Shaping a nanobody against a DUF7660 protein from Thalassospira

How does a binder grip a mostly helical surface where acidic side chains lie among small and hydrophobic ones? Carboxylates need polar partners if they are taken out of water, while the nonpolar patches beside them need a close-fitting cover. That is the problem posed by this DUF7660 domain-containing protein from Thalassospira, of which the sequence here may be a single domain.

Target: MGEDELQELAKVITCKEDFIAFLGHLIADGRETPDKWENANALSYIDGMRGYLMDTKEEDSENRSINWPRLAGVMLAARVYE

Starting nanobody: QVQLQESGGGLVQAGGSLRLSCKASGIPFISNVMTWYRQAPGKERELVALINPSGNTGTVDSVKGRFTISRDNVQNTVYLEMNNLKPEDTAVYYCNAFDVSDIRPYWGQGTQVTVSS

Predicted starting complex, target first:
């Protein structure tokens, strides 16, 4: 899996099914090229997400369009879902 | 088992058009990302275009506006329509399917596209 492919795939997500497909590609990338993953465990990955969001700026329309409560709910569920 | 069969390659003059097809079997096609790659002699394989389950597409800058990827979920087929072809588009074009249930990619054998000036 190439970085170009992940970036292009990320840009075109519009629904849950697209996002699930993206997650599959992301997992495969972690398995195929673990050397490229600096944050390869769950807590360091979450901390990477937090740090990136703190350091980057969204437009107001982008910030309002994200369903942050739903995203938080999925992340909470992922701690225990098998 | 999983099979991807590309077709539609050939020799065409610069400025011409071709349509590539890739028929997929043995994979749950509708939930997969389908991708076209190409590899020119002596170069690394490169992304050309991709299409996700909802039908949204991404294309690389070098072919944007000239190539269009599409899918037919009834026929389990992905297409690459190539217009205004240039000699630098000469390559073997590969179809790729990513099966989210296996979390692994599958590749076709490729089809040759040759653009003469």
């Amino acid at each position: 899996m190439g970085e170009d492919e992940l970036q292009e795939l990320a840009k075109v997500i519009t629904c849950k099914e697209d996002f699930i497909a993206f997650l599959g590609h992301l997992i495969a990338d972690g398995r195929e090229t673990p050397d490229k993953w600096e944050n390869a465990n769950a807590l360091s990955y979450i901390d990477g997400m937090r740090g990136y969001l703190m350091d980057t700026k969204e437009e107001d329309s982008e910030n309002r369009s994200i369903n942050w409560p739903r995203l938080a709910g999925v992340m909470l569920a992922a701690r225990v879902y098998e | 088992q999983v099979q991807l069969q590309e077709s539609g390659g050939g020799l065409v003059q610069a400025g011409g058009s071709l349509r590539l097809s890739c028929k997929a079997s043995g994979i749950p096609f509708i939930s997969n990302v389908m991708t076209w790659y190409r590899q020119a002699p002596g170069k690394e394989r490169e992304l050309v275009a991709l299409i996700n389950p909802s039908g949204n597409t991404g294309t690389v800058d070098s072919v944007k506006g000239r190539f269009t990827i599409s899918r037919d979920n009834v026929q389990n087929t992905v297409y690459l329509e190539m217009n205004n072809l240039k000699p630098e588009d000469t390559a073997v074009y590969y179809c790729n399917a990513f099966d989210v249930s296996d979390i692994r990619p599958y590749w076709g054998q490729g089809t040759q596209v040759t653009v003469s000036s």

Every structure and binding effect described here comes from computation, not measurement. Numbering runs sequentially along each chain rather than by an antibody scheme. Swaps are always in the nanobody, and each design is built on and compared with the template, the best design so far.

1. Q: What happens with V33L, S54N, N56T and F98R together? Val33 packs on target Leu9 and His25, Ser54 hydrogen-bonds to target Asp18, Asn56 to target Thr14 and the Val12 backbone, and Phe98 covers target Met1, Gly24, His25 and Ala28. A: The modelled interface deteriorates. No reliable pose emerges. Placing a charge where an aromatic ring lay may be costly, but any of the swaps could contribute.

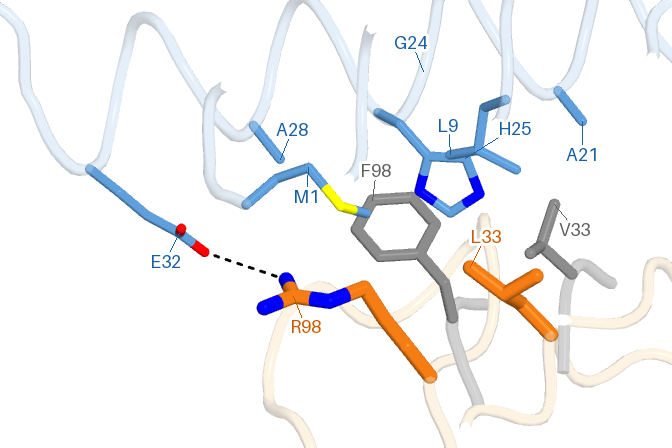
F98R and V33L near target Leu9, Gly24, His25 and Ala28, with old side chains gray, new ones orange and target residues blue. Throughout, dashed lines are the polar contacts of just the one model drawn; some don't hold up in repeat predictions, and the text doesn't count them.

2. Q: How does the combination L50I, S54P, N96S and F98M fare? Leu50 rests on target Glu5, Glu8 and Leu9, Ser54 bonds to target Asp18 through both backbone and side chain, Asn96 has no steady partner, and Phe98 covers the target's His25 patch. A: The predicted effect is strongly negative, and the placement becomes uncertain. Proline has neither a backbone NH nor a hydroxyl to offer the aspartate, making it a plausible culprit.

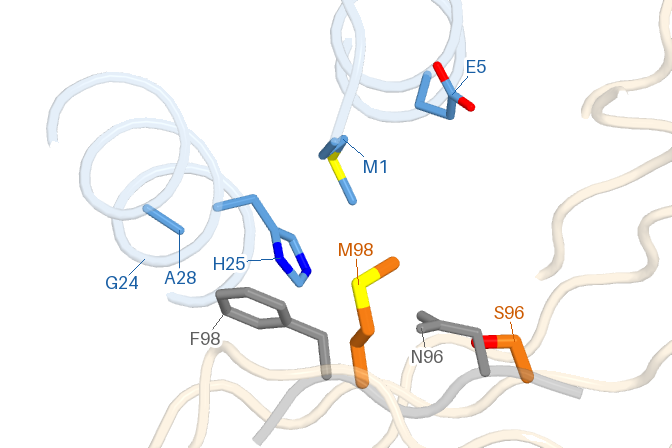
F98M and N96S with target Met1, Glu5, Gly24, His25 and Ala28.

3. Q: What about S54K with I103Q? Ser54 is a partner of target Asp18, and Ile103 in CDR3 packs against target Gly24, Ile27 and Ala28. A: The pair is expected to reduce affinity sharply. Without a dependable pose we can only infer why: lysine complements the aspartate's charge, but may be too long to replace a serine bonded at close range.

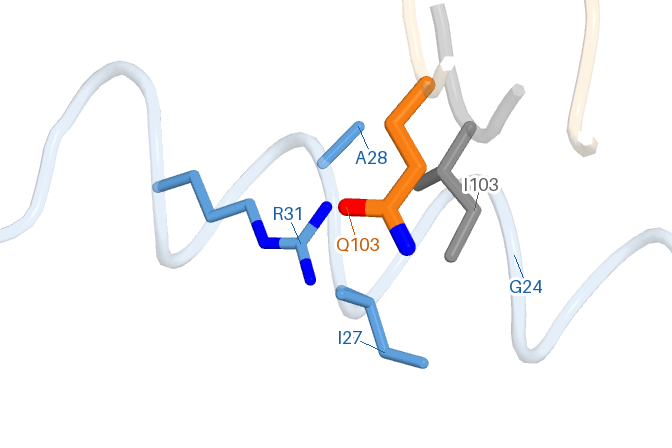
I103Q, laid onto the template's pose, with target Gly24, Ile27, Ala28 and Arg31.

4. Q: Suppose CDR2 takes L50H, N52V, P53N and G58R? Leu50 lies against target Leu9 and nearby glutamates, Asn52 bonds to target Asp18 and the Val12 backbone, Pro53 touches target Asp18 and Ala21, and Gly58 skims target Glu8 and Val12. A: This is predicted to be highly deleterious. No convincing complex forms. Valine cannot make asparagine's side-chain hydrogen bonds, and replacing both a proline and a glycine may reshape the loop.

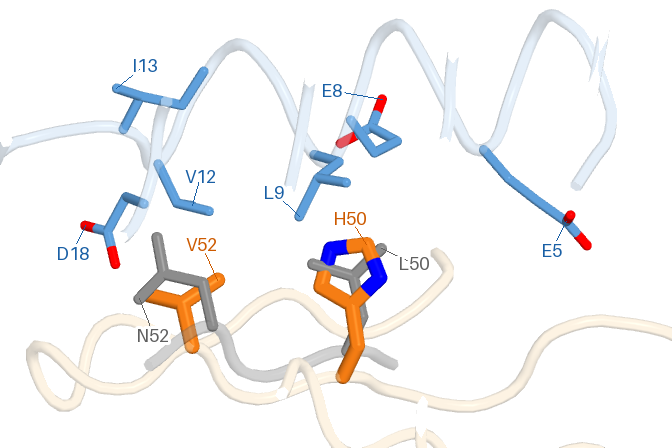
N52V and L50H with target Glu5, Glu8, Leu9, Val12 and Asp18.

5. Q: What follows from S31L and P105S? Ser31 only grazes target Ala21, and Pro105 does the same with target Glu32. A: The modelled interface is essentially unchanged. Leu31 still just brushes the alanine, and Ser105 has no lasting contact. Elsewhere, binder Tyr37 and Leu47 gain packing on target Glu5, and binder Val100 on target Ile20. The swapped positions seem too peripheral to matter much, so the template stays.

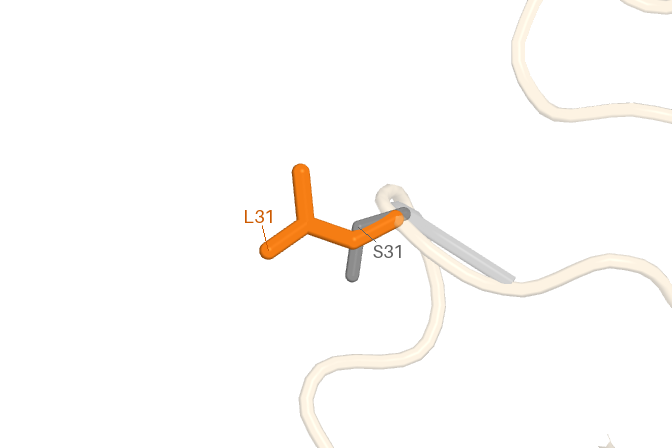
S31L, with no target residue near enough to draw.

6. Q: Now take N52Q, P53K, N56F and V100D: which way does it go? Both asparagines bond to the target's Val12 backbone, with Asn52 also bonding to Asp18 and Asn56 to Thr14. Pro53 and Val100 each pack on target Ala21. A: The predicted effect is negative. Lys53 gains a salt bridge to target Glu17, and Gln52 keeps the backbone bond, but Phe56 merely packs and Asp100 hardly reaches the alanine. Binder positions 52 and 54 both lose their hydrogen bonds to target Asp18, a loss the salt bridge apparently cannot repay.

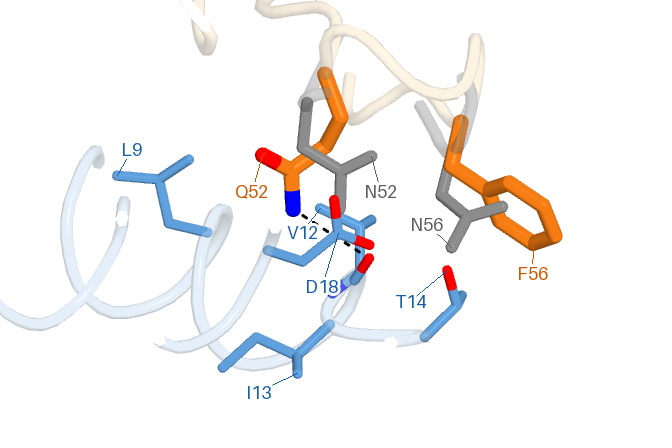
N52Q and N56F with target Val12, Ile13, Thr14 and Asp18.

7. Q: What do P53R and S54M do? Pro53 sits against target Asp18 and Ala21, and Ser54 hydrogen-bonds to that same aspartate. A: The modelled interface deteriorates severely, leaving no trustworthy pose. Methionine offers the carboxylate no side-chain donor, and arginine removes proline's restraint on the loop. Either might outweigh any attraction between arginine and the acidic surface.

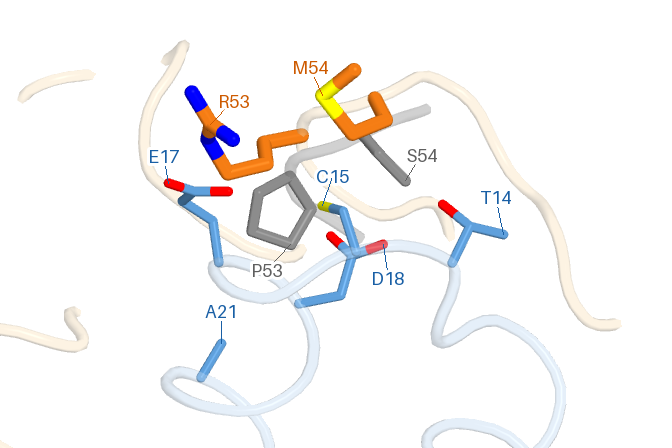
S54M and P53R with target Thr14, Glu17, Asp18 and Ala21.

8. Q: How do L50I, N52R, P53I and F98K play out? The old CDR2 residues span the target from Glu5 and Leu9 to Asp18 and Ala21, while Phe98 lies over target Gly24, His25 and Ala28. A: A large reduction in affinity is expected. The binder finds no settled position. Although the target is acidic, the new positive charges replace residues that face partly nonpolar surface, where they would probably be poorly solvated.

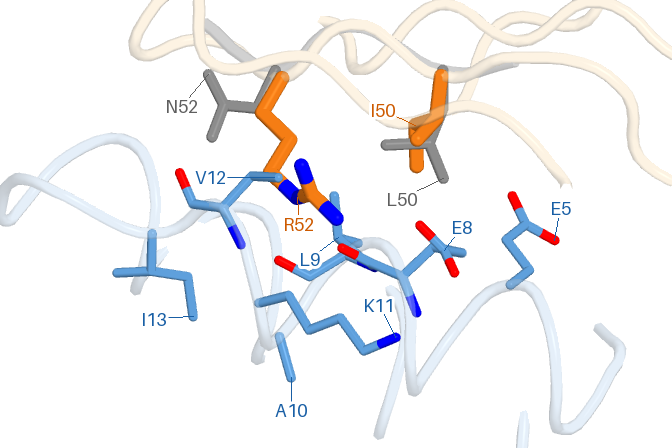
N52R and L50I, laid onto the template's pose, with target Glu5, Glu8, Leu9, Val12 and Ile13.

9. Q: What does N56Y do alone? Asn56 packs on target Val12 and hydrogen-bonds to its backbone and to target Thr14. A: It is predicted to be strongly deleterious, with no credible pose. Here the cost belongs to a single swap. A large ring probably cannot fit where the compact amide bonds, which is consistent with phenylalanine at this position in design 6.

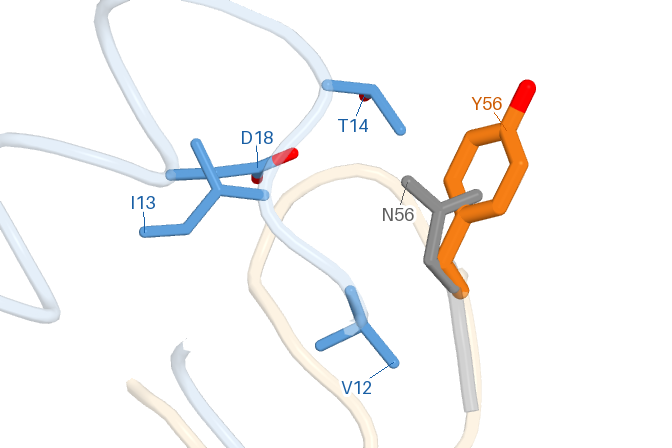
N56Y with target Val12, Ile13, Thr14 and Asp18.

10. Q: And N52Y, N96E, F98M and I103Q together? Asn52 links target Val12 and Asp18, Asn96 has no regular contact, and Phe98 and Ile103 share the target surface around Gly24 and Ala28. A: The set is predicted to be neutral and is not kept. Tyr52 bonds to the target's Leu9 backbone and packs on Leu9, Val12, Ile13, Asp18 and Ala21. Met98 retains much of the old packing, and Gln103 bonds to target Arg31. However, Glu96 approaches the like-charged target Glu5, and binder Pro53 loses its packing. Gains and losses may cancel.

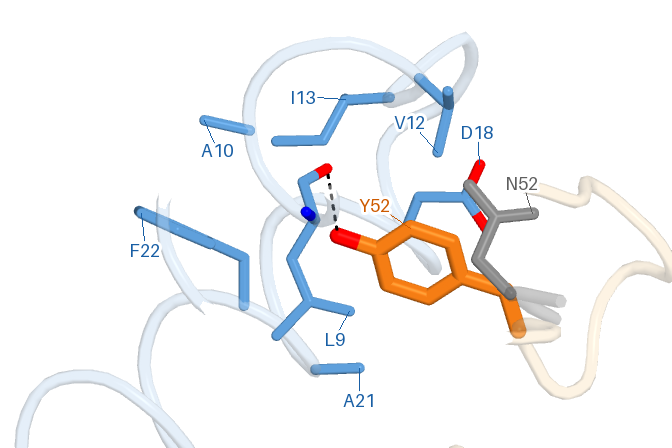
N52Y with target Leu9, Val12, Ile13, Asp18, Ala21 and Phe22.

11. Q: What is the effect of V33T, where Val33 in CDR1 packs on target Leu9 and His25? A: No clear change in affinity is expected, so the template stands. Threonine, nearly valine's shape, keeps that packing and adds a hydrogen bond to the histidine. The bond may only repay the cost of taking a hydroxyl out of water.

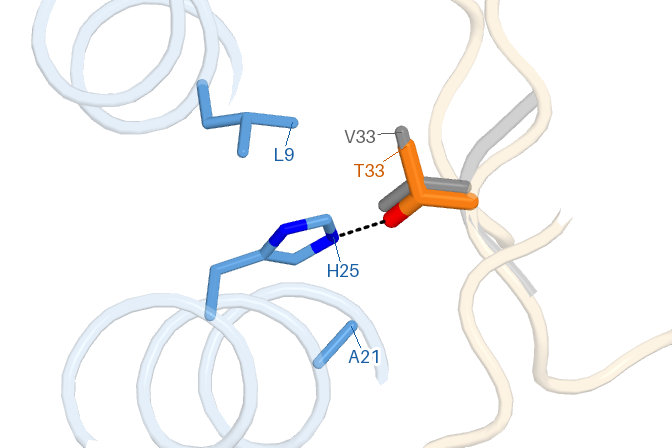
V33T with target Leu9, Ala21 and His25.

12. Q: How does the binder respond to T35N and L50N? Thr35 is in faint contact with target Glu5, and Leu50 packs on target Glu5, Glu8 and Leu9. A: The predicted effect is heavily negative, and no pose can be trusted. Asparagine is close to leucine in size but polar, so it likely makes a poor cover for target Leu9. The share due to T35N is unknown.

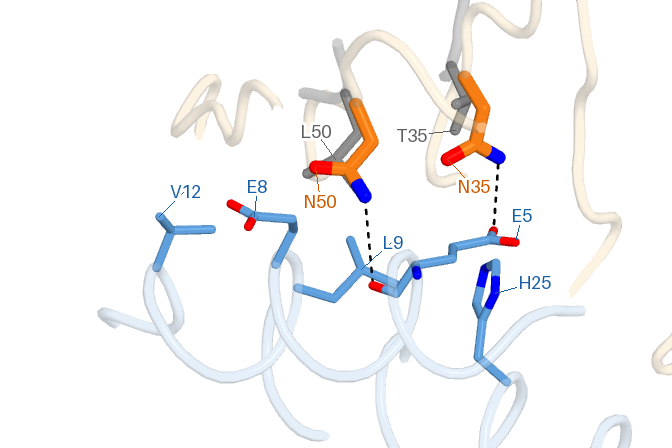
L50N and T35N with target Glu5, Glu8, Leu9, Val12 and His25.

13. Q: What comes of F29I, given that Phe29 in CDR1 has no steady contact with the target? A: The modelled interface improves, and this becomes the template. Ile29 has no steady contact either, so the contacts do not explain the gain. An indirect effect on the loop's shape is possible.

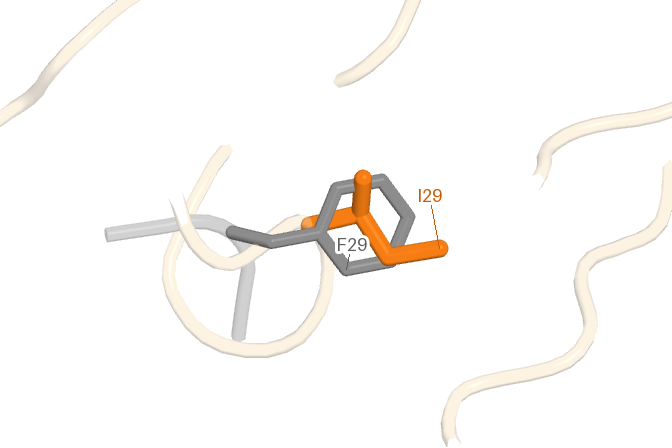
F29I, with no target residue within drawing range.

14. Q: What should we expect from L50M and N56R? In the current template, Leu50 rests on target Glu8 and Leu9, and Asn56 bonds to target Thr14 and the Val12 backbone. A: The pair is predicted to be very deleterious. The pose is unresolved, but arginine may repeat the problem of bulk at position 56, and flexible methionine may fit less snugly than leucine.

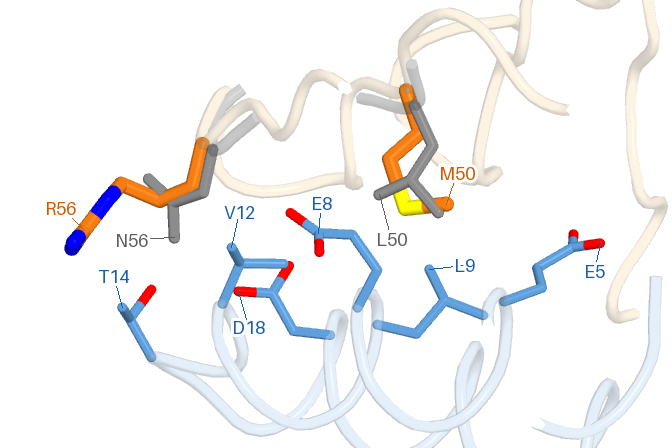
L50M and N56R with target Glu8, Leu9, Val12, Thr14 and Asp18.

15. Q: What if V33T comes with T59S? Val33 contacts target Leu9 and His25, while Thr59 only brushes target Glu8. A: The swaps are expected to enhance affinity, and both join F29I in the template. Thr33 packs on and bonds to the histidine but no longer packs on the leucine. Ser59 stays marginal, and binder Asn52 loses its packing on target Asp18. Since V33T alone was neutral on the earlier template, the new hydrogen bond cannot simply take the credit.

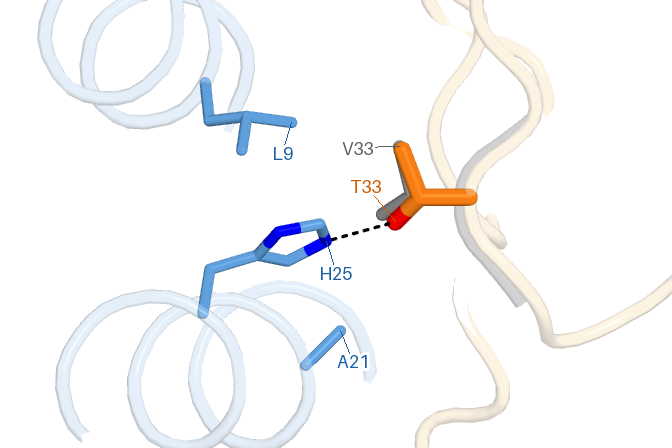
V33T alongside target Leu9, Ala21 and His25.

16. Q: Where do L50F, N52S, G58D and S59L lead? Leu50 packs on target Glu8 and Leu9, Asn52 bonds to target Val12 and Asp18, and Gly58 and Ser59 lie at the fringe of target Glu8. A: The modelled interface deteriorates badly, with no reliable placement. Phenylalanine may crowd the helix, serine may fall short of asparagine's partners, and aspartate could repel the glutamate. These possibilities cannot be separated.

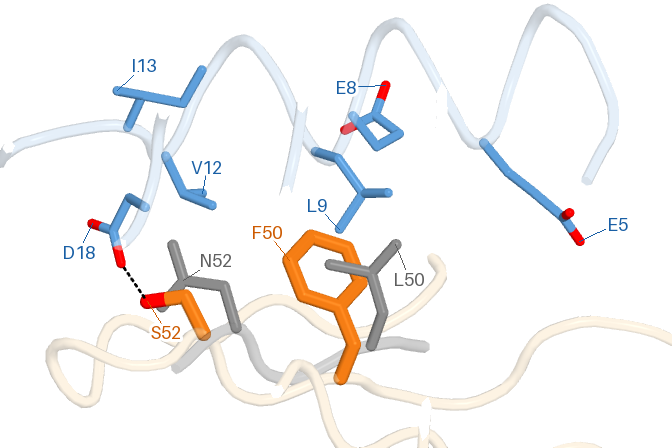
L50F and N52S with target Glu8, Leu9, Val12, Ile13 and Asp18.

17. Q: What results from N52Y, N56S, T57S and S59T? Asn52 and Asn56 bond to the target's Val12 backbone and, respectively, to Asp18 and Thr14. Thr57 skims target Val12, and Ser59 target Glu8. A: The predicted effect is positive, and this is the new template, with threonine restored at 59. Tyr52 again bonds to the target's Leu9 backbone and spreads across Leu9, Val12, Ile13, Asp18 and Ala21, while Ser56 bonds to target Thr14 and Asp18. Positions 57 and 59 remain marginal. Binder Leu50 gains target Val12 and binder Val60 gains target Glu8, though binder Leu47 and Pro53 lose some packing. Plausibly the ring fills the hydrophobic patch while the small serine takes over bonding to the aspartate, but no swap is isolated.

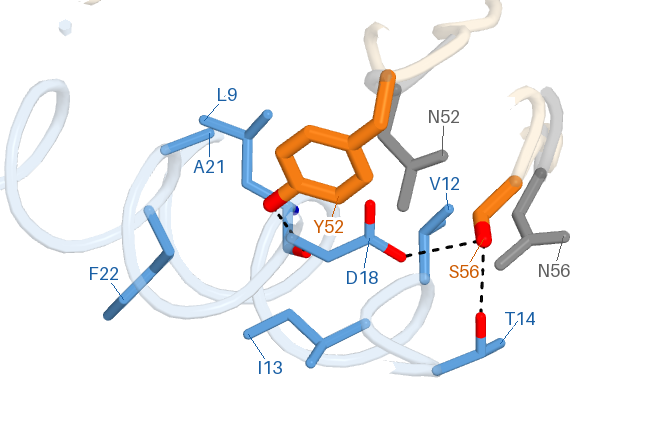
N52Y and N56S with target Leu9, Val12, Ile13, Thr14, Asp18 and Ala21.

18. Q: What does I30S bring, when Ile30 makes no lasting contact with the target? A: It is predicted to be neutral, and the template keeps isoleucine. Ser30 has no regular partner either, which suggests that the interface is indifferent to polarity here.

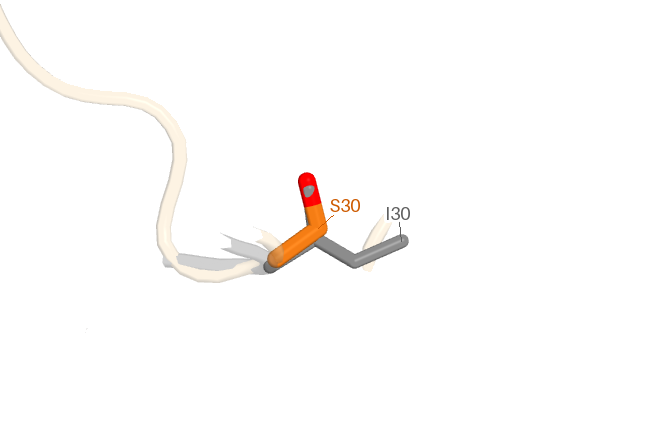
I30S, with no target residue close enough to show.

19. Q: What happens with F98Y, where Phe98 packs on target Gly24, His25 and Ala28? A: This one added hydroxyl is expected to reduce affinity greatly. Tyr98 keeps the histidine and alanine but loses the glycine, and binder Ile103 loses target Ile27. The hydroxyl gains no hydrogen bond to the target and probably pushes the ring out of its close fit.

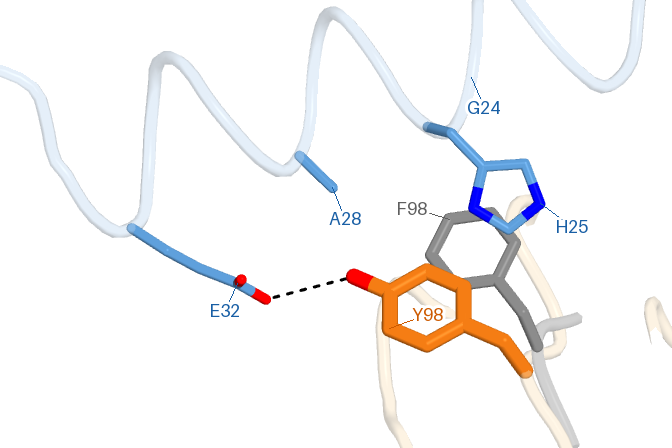
F98Y with target Gly24, His25, Ala28 and Glu32.

The best overall is design 17, which differs from the start by F29I, V33T, N52Y, N56S and T57S. Its modelled interface is far better than the starting one, although it is predicted with only moderate confidence.

Final nanobody: QVQLQESGGGLVQAGGSLRLSCKASGIPIISNTMTWYRQAPGKERELVALIYPSGSSGTVDSVKGRFTISRDNVQNTVYLEMNNLKPEDTAVYYCNAFDVSDIRPYWGQGTQVTVSS

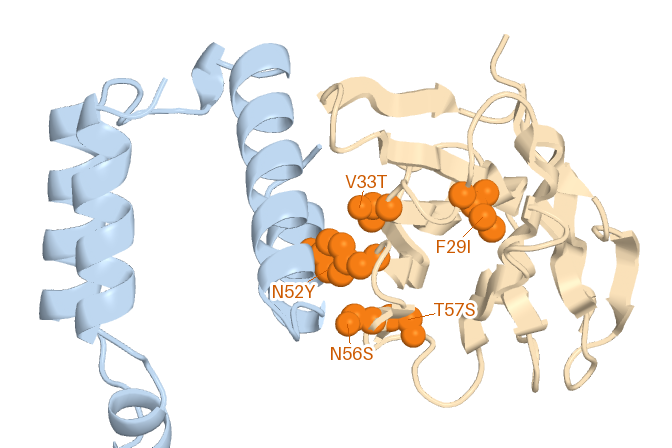
The whole final complex, with the target pale blue, the binder pale orange and side chains that differ from the start as orange spheres.

So what does this target want? The predictions favor a CDR2 that combines hydrophobic cover with short hydrogen bonds. Leu50 and Tyr52 cover the target around Leu9 and Val12, with the tyrosine also bonding to the backbone. Ser54 and Ser56 supply compact donors to target Asp18, and Ser56 also reaches target Thr14. Every design that replaces Leu50, Pro53 or Ser54 is predicted to be worse, though always with other swaps present.

On the target's Ala21 to Ala28 stretch, the predictions favor nonpolar packing from binder Phe98, Val100 and Ile103, with Thr33 bonding to target His25. Methionine at 98 and glutamine at 103 are tolerated in one combination. Framework residues Tyr37, Leu47 and Val60 rest on target Glu5 and Glu8, and isoleucine at 29 is favored for reasons the contacts do not reveal.

The predictions argue against bulk at 56, tyrosine at 98, and adding lysine or arginine merely because the surface is acidic. Here a close fit and well-placed neutral donors appear to count for more than opposite charge.